The target is a DUF3515 domain-containing protein from Streptomyces.

Target sequence: MLMAAAGCSSSSDADTGAAVPSPSAKEAAACAALDKALPDSVAGQKRHDPTPDSPLTARWGNGDAEIVLRCGIPRPEEMSDPTLPGVGVEGVDWTVQQRAEGPRFITQYRDPYVELLTGKRYANDASVLQPFGAPIQQAIAKTV

Starting minibinder sequence: MIRPGDVIKWRIRLFRRDDDGRLSALTFTFFENGRVLVEYESEADLSYEEVLEIFRRSPFPRNMPPPTEVRRR

Structure prediction before any mutation:
Amino acid sequence: MLMAAAGCSSSSDADTGAAVPSPSAKEAAACAALDKALPDSVAGQKRHDPTPDSPLTARWGNGDAEIVLRCGIPRPEEMSDPTLPGVGVEGVDWTVQQRAEGPRFITQYRDPYVELLTGKRYANDASVLQPFGAPIQQAIAKTV
Amino acid sequence: MIRPGDVIKWRIRLFRRDDDGRLSALTFTFFENGRVLVEYESEADLSYEEVLEIFRRSPFPRNMPPPTEVRRR
Repeated sequence: MLMAAAGCSSSSDADTGAAVPSPSAKEAAACAALDKALPDSVAGQKRHDPTPDSPLTARWGNGDAEIVLRCGIPRPEEMSDPTLPGVGVEGVDWTVQQRAEGPRFITQYRDPYVELLTGKRYANDASVLQPFGAPIQQAIAKTV
Repeated sequence: MIRPGDVIKWRIRLFRRDDDGRLSALTFTFFENGRVLVEYESEADLSYEEVLEIFRRSPFPRNMPPPTEVRRR
């Protein structure tokens, strides 16, 4: 019942940690620069990175307050759907994907792609994106 | 309207396309003094109620103050 392997959307049960992306060397360098610019706290949650430790991933908080960043993910197929809603905060545009476990955000018009998996606490809370604006702008160039 | 002396707390832009590919974009500017300005980009005027519906369906905290000003860009 709990991991409800059966029929539950427990889909996000696999959110046990951030799968480390495999970007190109150039993309990985941008991700490393982003990692160094990331804040120690986001939305009141302290940073504590996933295992294995990687400059391509970061995590803040736990449970419903958790925020997991992955840098250098491949372009999600969802981004080919222009009807998906978007949100722009602090100069960074994100595609928004609603999920039972909380909203997923993926950067638009930037290479490499940055993903935030956020917990239920951040449902309908775009302010969680605010502290990522400056670091992403600094480390990851917009595509033109 | 943003005026000299206003202090912006933060700004959010919401956008999505409908089935016809039309872009709906709203820019919310939250001021320190509690004003909330919404600017929208549309080929037609939106009613205040239509703007509120977009706001309610957006990834915003439910307890954020409603718009106090609505303007077409």

Every gain, loss or lack of change described here, like every structure, is computed rather than measured.

What does S58->N do to a binder loop where the serine has no steady contact with the target? It is predicted to strengthen binding greatly, and this variant becomes the working design. N58 hydrogen-bonds to the backbone of target T83 and rests against P85, although binder R13 loses its salt bridge to target D93. The longer amide probably reaches a surface that serine cannot.

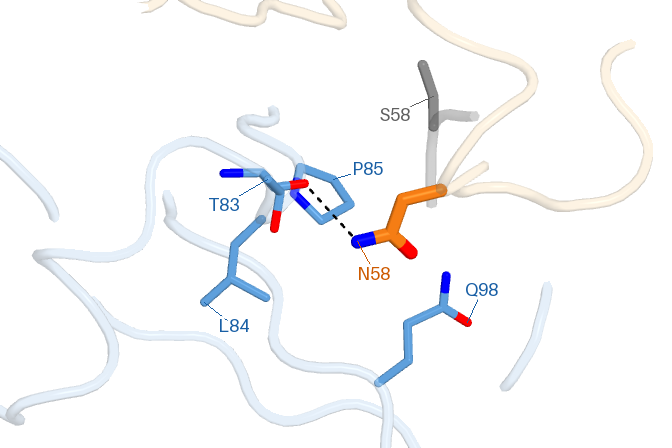
S58->N, with the old side chain in gray, the new one in orange, and target T83, L84, P85 and Q98 in blue. In every panel, a dashed line is a polar contact in that particular model; the discussion ignores those that don't recur across predictions.

Binder R16 and N58 both lie against target P85, and N58 also bonds to T83, so how does R16->E + N58->S fare? The predicted effect is strongly negative, and the pair is dropped. No reliable bound arrangement emerges. Undoing the previous step may contribute, as may reversing the charge at position 16.

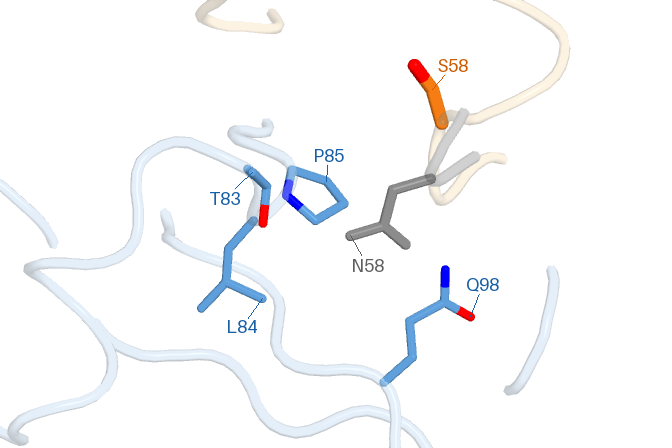
N58->S beside target T83, L84, P85 and Q98.

What follows from K9->L, where the binder's lysine only grazes target Q130? The substitution is predicted to be very damaging, so K9 stays. The binder can no longer be placed with confidence, which the loss of so slight a contact does not explain.

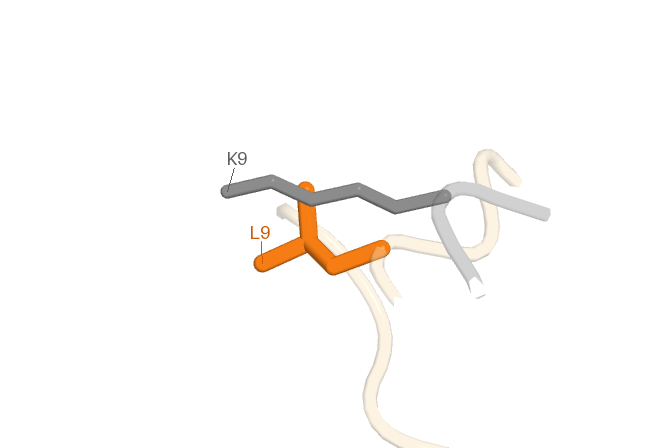
K9->L, with no target residue near enough to be drawn.

How about K9->Y + R62->G, replacing that same lysine and a helix arginine that leans on target N124? This step is predicted to weaken binding sharply and is set aside. The complex becomes uncertain. Glycine removes the side chain that met N124 and may loosen the helix, though losing K9 could be enough by itself.

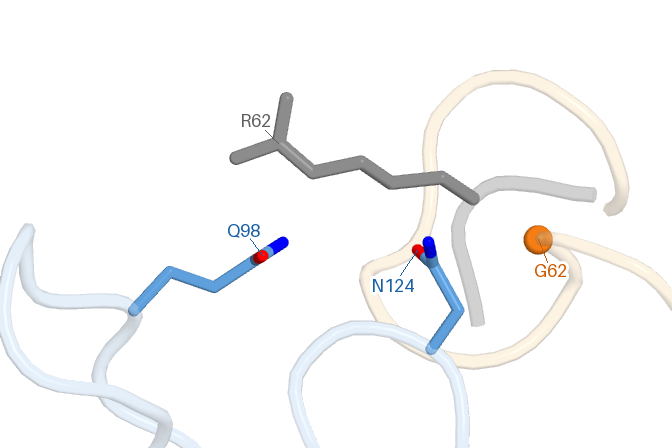
R62->G near target Q98 and N124.

In the binder's first strand, L14 touches target V87, while F15 pairs with the backbone of G86 and covers V87, D93 and Q108. What comes of L14->T + F15->Y? The predicted effect is strongly negative, and neither substitution is kept. The variant has no dependable position on the target. Both changes add polarity near V87, which may suit that nonpolar side chain poorly.

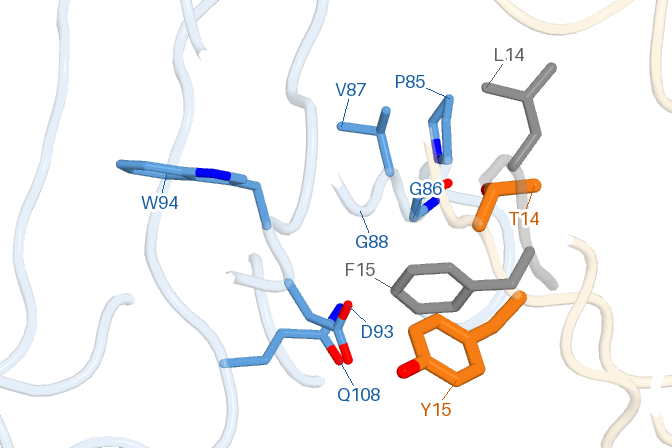
L14->T + F15->Y among target residues including G86, V87, D93 and Q108.

Binder I12 sits against target V87, V89 and A126; what happens with I12->D? Binding is predicted to weaken greatly, so isoleucine remains. No convincing complex forms in the prediction, probably because burying a carboxylate in this hydrophobic patch strips it of water without offering a partner.

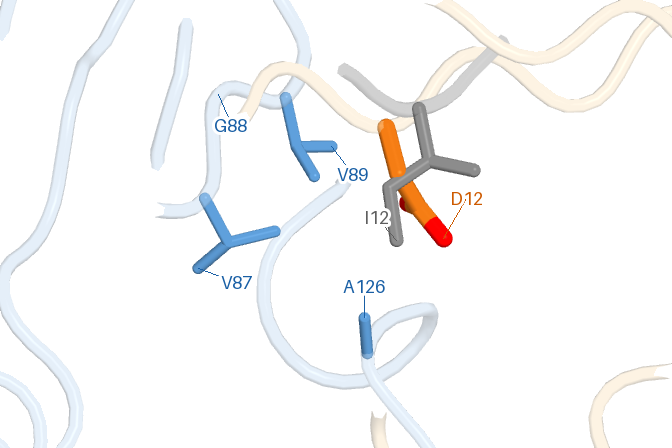
I12->D beside target V87, G88, V89 and A126.

Binder W10 spans target V89, A126, S127 and Q130, R16 touches target P85, and binder F30 has no steady contact. Where does W10->M + R16->Q + F30->E lead? It is predicted to be advantageous, and all three substitutions enter the working design. M10 retains S127 and Q130, Q16 keeps P85 and adds a hydrogen bond to the target's T83 backbone, and E30 stays off the interface. Binder K9 gains a backbone hydrogen bond to Q130 and I12 reaches S127, while binder F60 leaves target F105. The added hydrogen bonds may help, but no single substitution can take the credit.

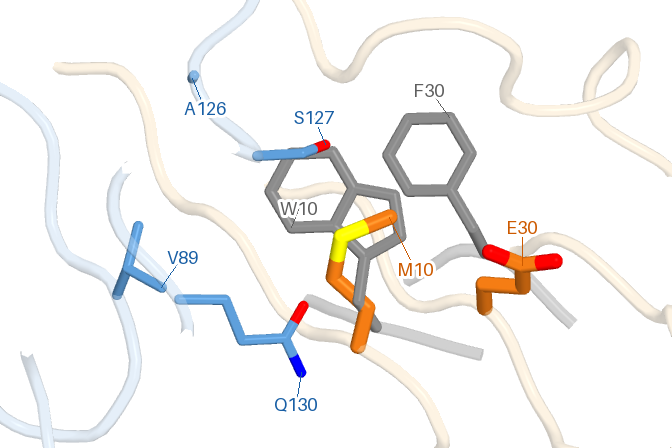
W10->M + F30->E, with target V89, A126, S127 and Q130.

Binder R11 skims target G88, V89 and E90, F15 covers the patch around target G86, and F60 makes backbone hydrogen bonds with target D125 and A126. What is the effect of R11->M + F15->G + F60->Y? It is predicted to be very damaging, and the working design stands. The binder shifts: M11 pairs with the backbone of G88, G15 pairs with that of P82, and Y60 meets target V87, V96, F105, N124 and A126. Removing the F15 ring may let the strand slide, though the other substitutions could share the blame.

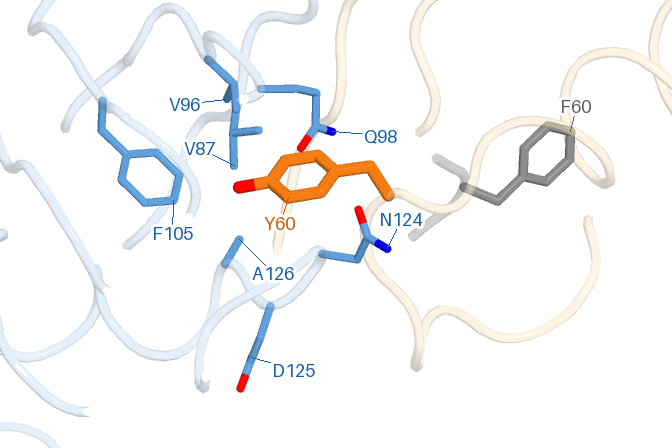
F60->Y among target residues including V87, V96, F105, N124 and A126.

What about R11->T + R13->K, given that R11 touches the target only lightly and R13 pairs with the backbone of target G88? The predicted effect is negative, so both arginines stay. T11 remains marginal, and K13 keeps the pairing and adds a salt bridge to target D93, while binder I12 loses target S127. These contacts do not clearly explain the decline, but they show that a new salt bridge need not mean a better design.

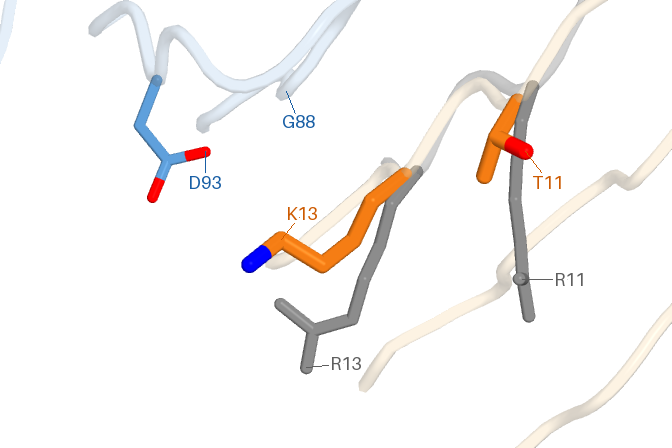
R11->T + R13->K near target G88 and D93.

Binder Q16 bonds to target T83 and touches P85, while D19 brushes T83 and N58 now only brushes target P85, Q98 and N124. How does Q16->R + D19->A + N58->S compare? It is predicted to be tolerated, with little change, and is not adopted. R16 makes the same contacts as glutamine, and A19 and S58 remain peripheral. N58 had already lost its hydrogen bond, which may be why it now seems dispensable.

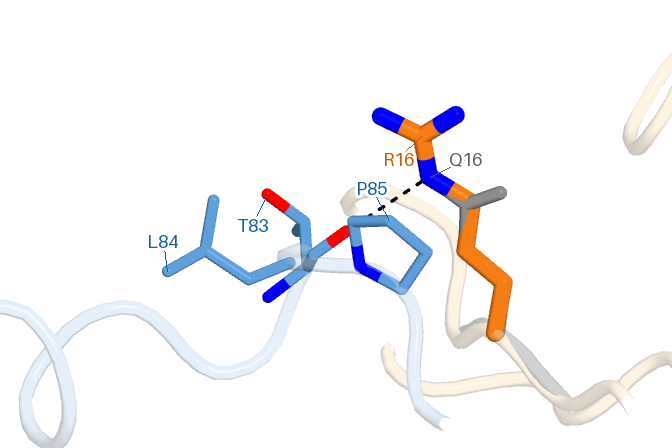
Q16->R beside target T83, L84 and P85.

What does N58->S + P61->L bring, when binder N58 has only those glancing contacts and P61 just reaches target A126 and S127? The pair is predicted to strengthen binding and is carried forward. Neither new residue touches the target steadily. However, binder F60 gains target F105 and D125, and R13 settles against G88, while M10 loses its hold on S127 and Q130. Replacing proline may let the helix seat F60 better, although this step does not isolate that change.

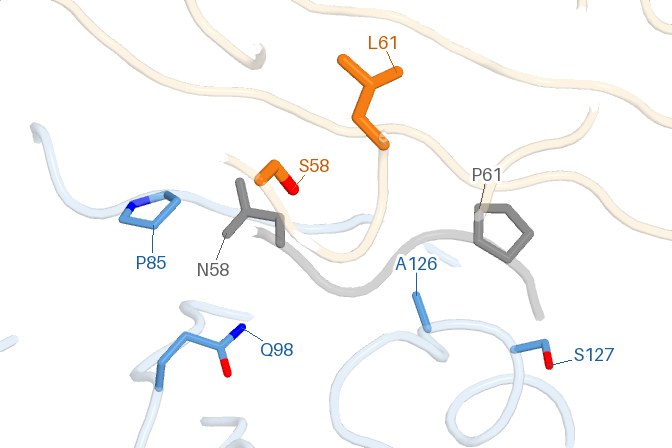
N58->S + P61->L, with target P85, Q98, A126 and S127.

Binder M10 now grazes target Q130, R17 rests on target P82, and F60 nestles among target V96, P103, F105, N124, D125 and A126. What results from M10->L + R17->I + F60->Y? The predicted effect is strongly negative, and the step is discarded. L10 gains S127 and Q130, but I17 hardly reaches P82, Y60 keeps only N124, and binder N63 loses its hydrogen bond to N124. The largely nonpolar pocket may accommodate a hydroxyl poorly in this arrangement, though tyrosine is not tested alone.

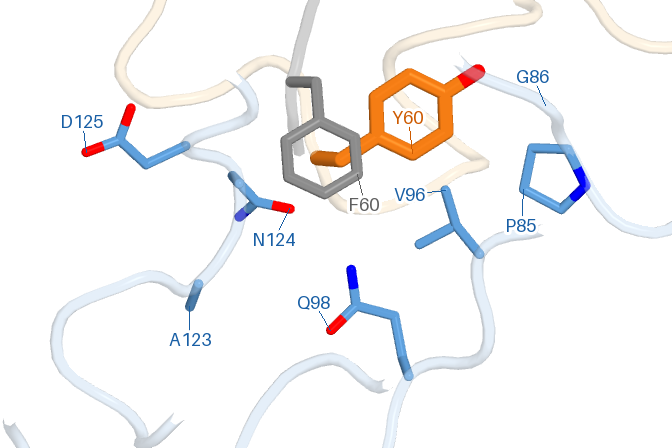
F60->Y near target residues including V96, Q98, N124 and D125.

Binder Q16 hydrogen-bonds to the target's T83 backbone and lies against P85, so what does Q16->L do? It is predicted to weaken binding greatly, and glutamine is retained. L16 makes no steady contact, binder I12 loses target V89 and S127, and F15 loses Q108, despite new contacts at binder M10 and R13. Leucine's side chain cannot donate a hydrogen bond, which probably makes it a poor match for this exposed backbone.

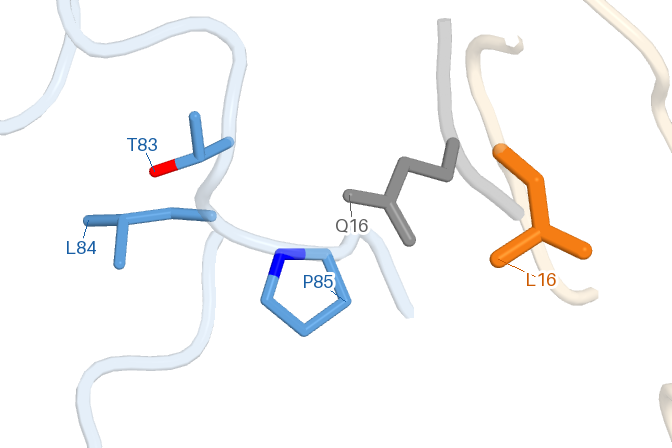
Q16->L beside target T83, L84 and P85.

How does the binder respond to R11->W + D19->L + P59->D, where R11 skims target G88 and V89, D19 skims T83, and P59 sits against N124? The combination is predicted to be very damaging and is left behind. The binder docks differently, with W11 lying across target G86, V87, G88 and D93 and hydrogen-bonding to G88 and D93. L19 has no steady contact, and D59 still meets N124. Tryptophan's local gains may come at the expense of the overall fit.

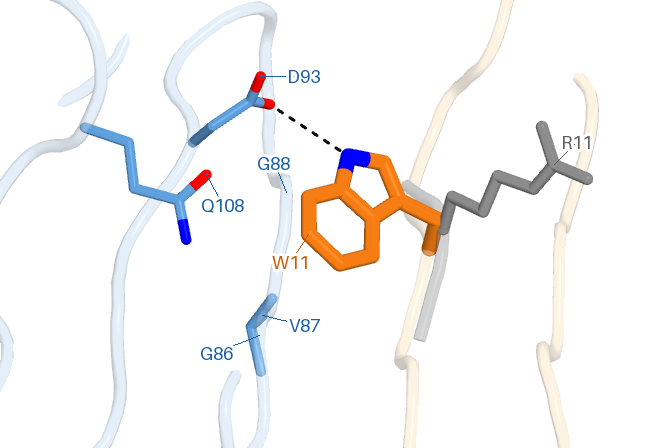
R11->W with target G86, V87, G88, D93 and Q108.

Neither Y48, in the binder's first helix, nor R57, in a loop, has a steady target contact; what is expected of Y48->L + R57->P? The predicted effect is about neutral, and the working design is unchanged. Both new residues also stay clear of the target, which probably explains the tolerance.

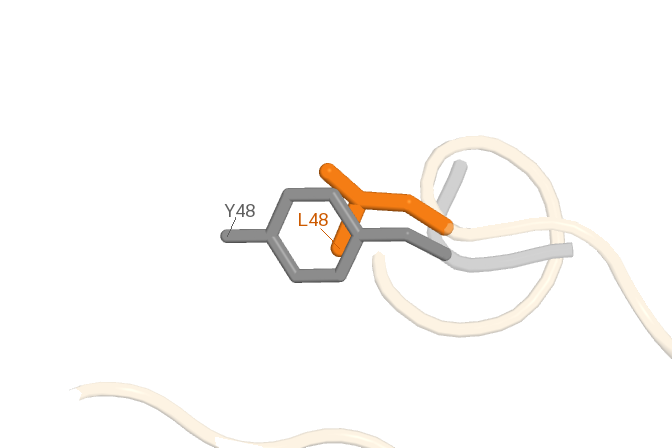
Y48->L, with no target residue close enough to show.

Binder L14 now only brushes target G86 and V87, F15 holds G86, V87, D93 and Q108, and D18 grazes target T83. What does L14->E + F15->Y + D18->E produce? Binding is predicted to weaken sharply, so none is kept. Y15 hydrogen-bonds to D93 but loses Q108, E14 barely reaches G86, and E18 has no steady contact. The binder shifts, and Q16 lets go of T83 and P85. As before, extra polarity near V87 may unsettle the strand.

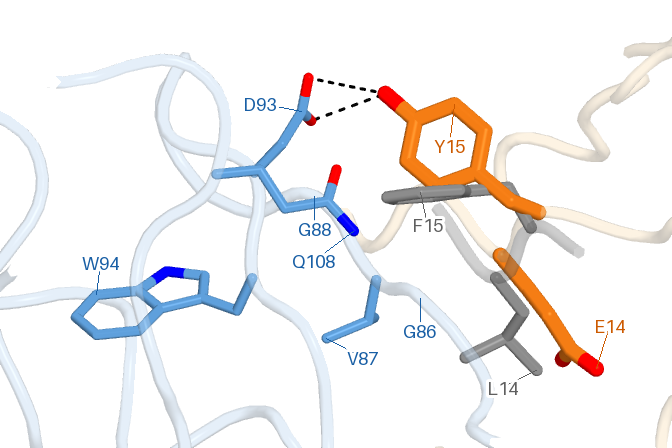
L14->E + F15->Y among target residues including G86, V87, D93 and Q108.

What if Q16->K replaces the glutamine that contacts target T83 and P85? The substitution is predicted to be tolerated without a clear gain, so Q16 stays. K16 touches both residues only lightly, suggesting that a steady hydrogen bond is not essential. A long, flexible side chain with a polar tip may be what lysine, arginine and glutamine offer over leucine.

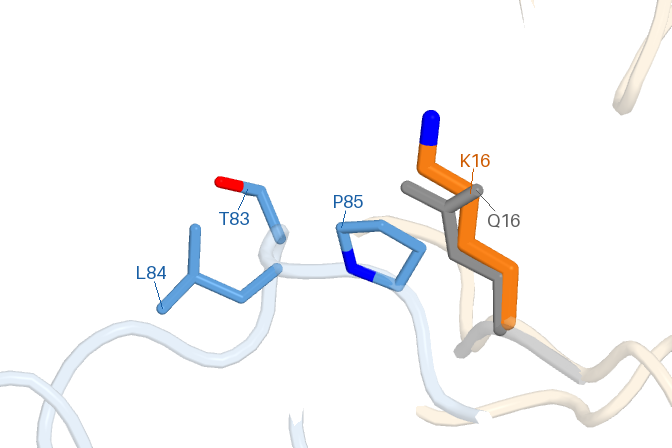
Q16->K beside target T83, L84 and P85.

Binder R13 lies against target G88 and pairs with its backbone; how does R13->M turn out? The predicted effect is strongly negative, and arginine remains. M13 preserves the same contacts, so they do not explain the result. A positive charge near target D93 may matter even without a steady salt bridge.

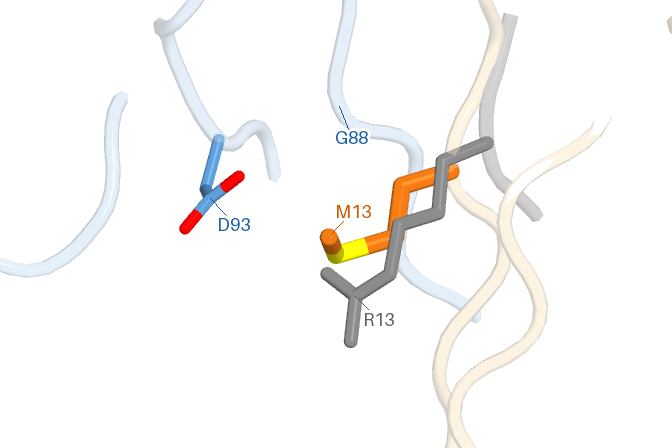
R13->M near target G88 and D93.

The best design overall carries W10->M + R16->Q + F30->E + P61->L, with position 58 back to serine. It has a confidently modelled interface and is predicted to bind far better than the start.

Final sequence: MIRPGDVIKMRIRLFQRDDDGRLSALTFTEFENGRVLVEYESEADLSYEEVLEIFRRSPFLRNMPPPTEVRRR

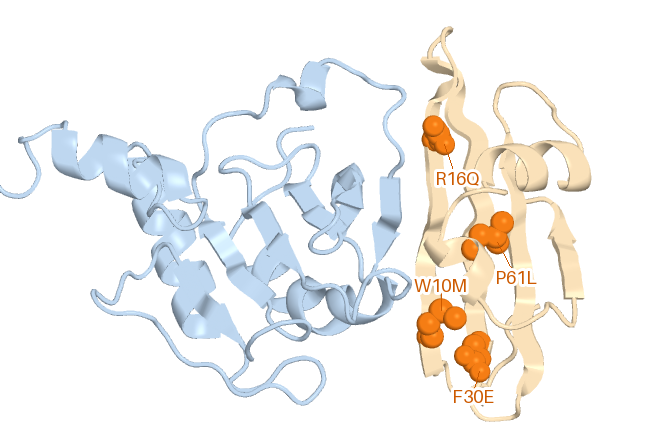
The whole final complex, with the target in pale blue, the binder in pale orange, and side chains that differ from the start as orange spheres.

For this target, the predictions favor a binder strand that pairs through positions 13 and 15 with the backbone of target G88 and G86. Along it they favor hydrophobic I12 against target V89 and A126, arginine at 13, and phenylalanine at 15 over target V87, D93 and Q108. Position 16 suits glutamine, arginine or lysine beside target T83 and P85, and R17 rests on target P82. The binder's second helix supplies the rest, with the nonpolar ring of F60 among target V96, P103 and F105, P59 against target N124, and the N63 amide bonded to the N124 backbone.

Single substitutions argue against an acid at binder position 12, leucine at 9 or 16, and methionine at 13. Combined steps argue, less directly, against polar residues at 14, glycine or tyrosine at 15, and tyrosine at 60. Positions 48 and 57 appear permissive, and the value of asparagine at 58 seems to depend on the surrounding sequence. Overall, the predictions favor keeping the strand and helix seated together over adding a local contact that displaces either.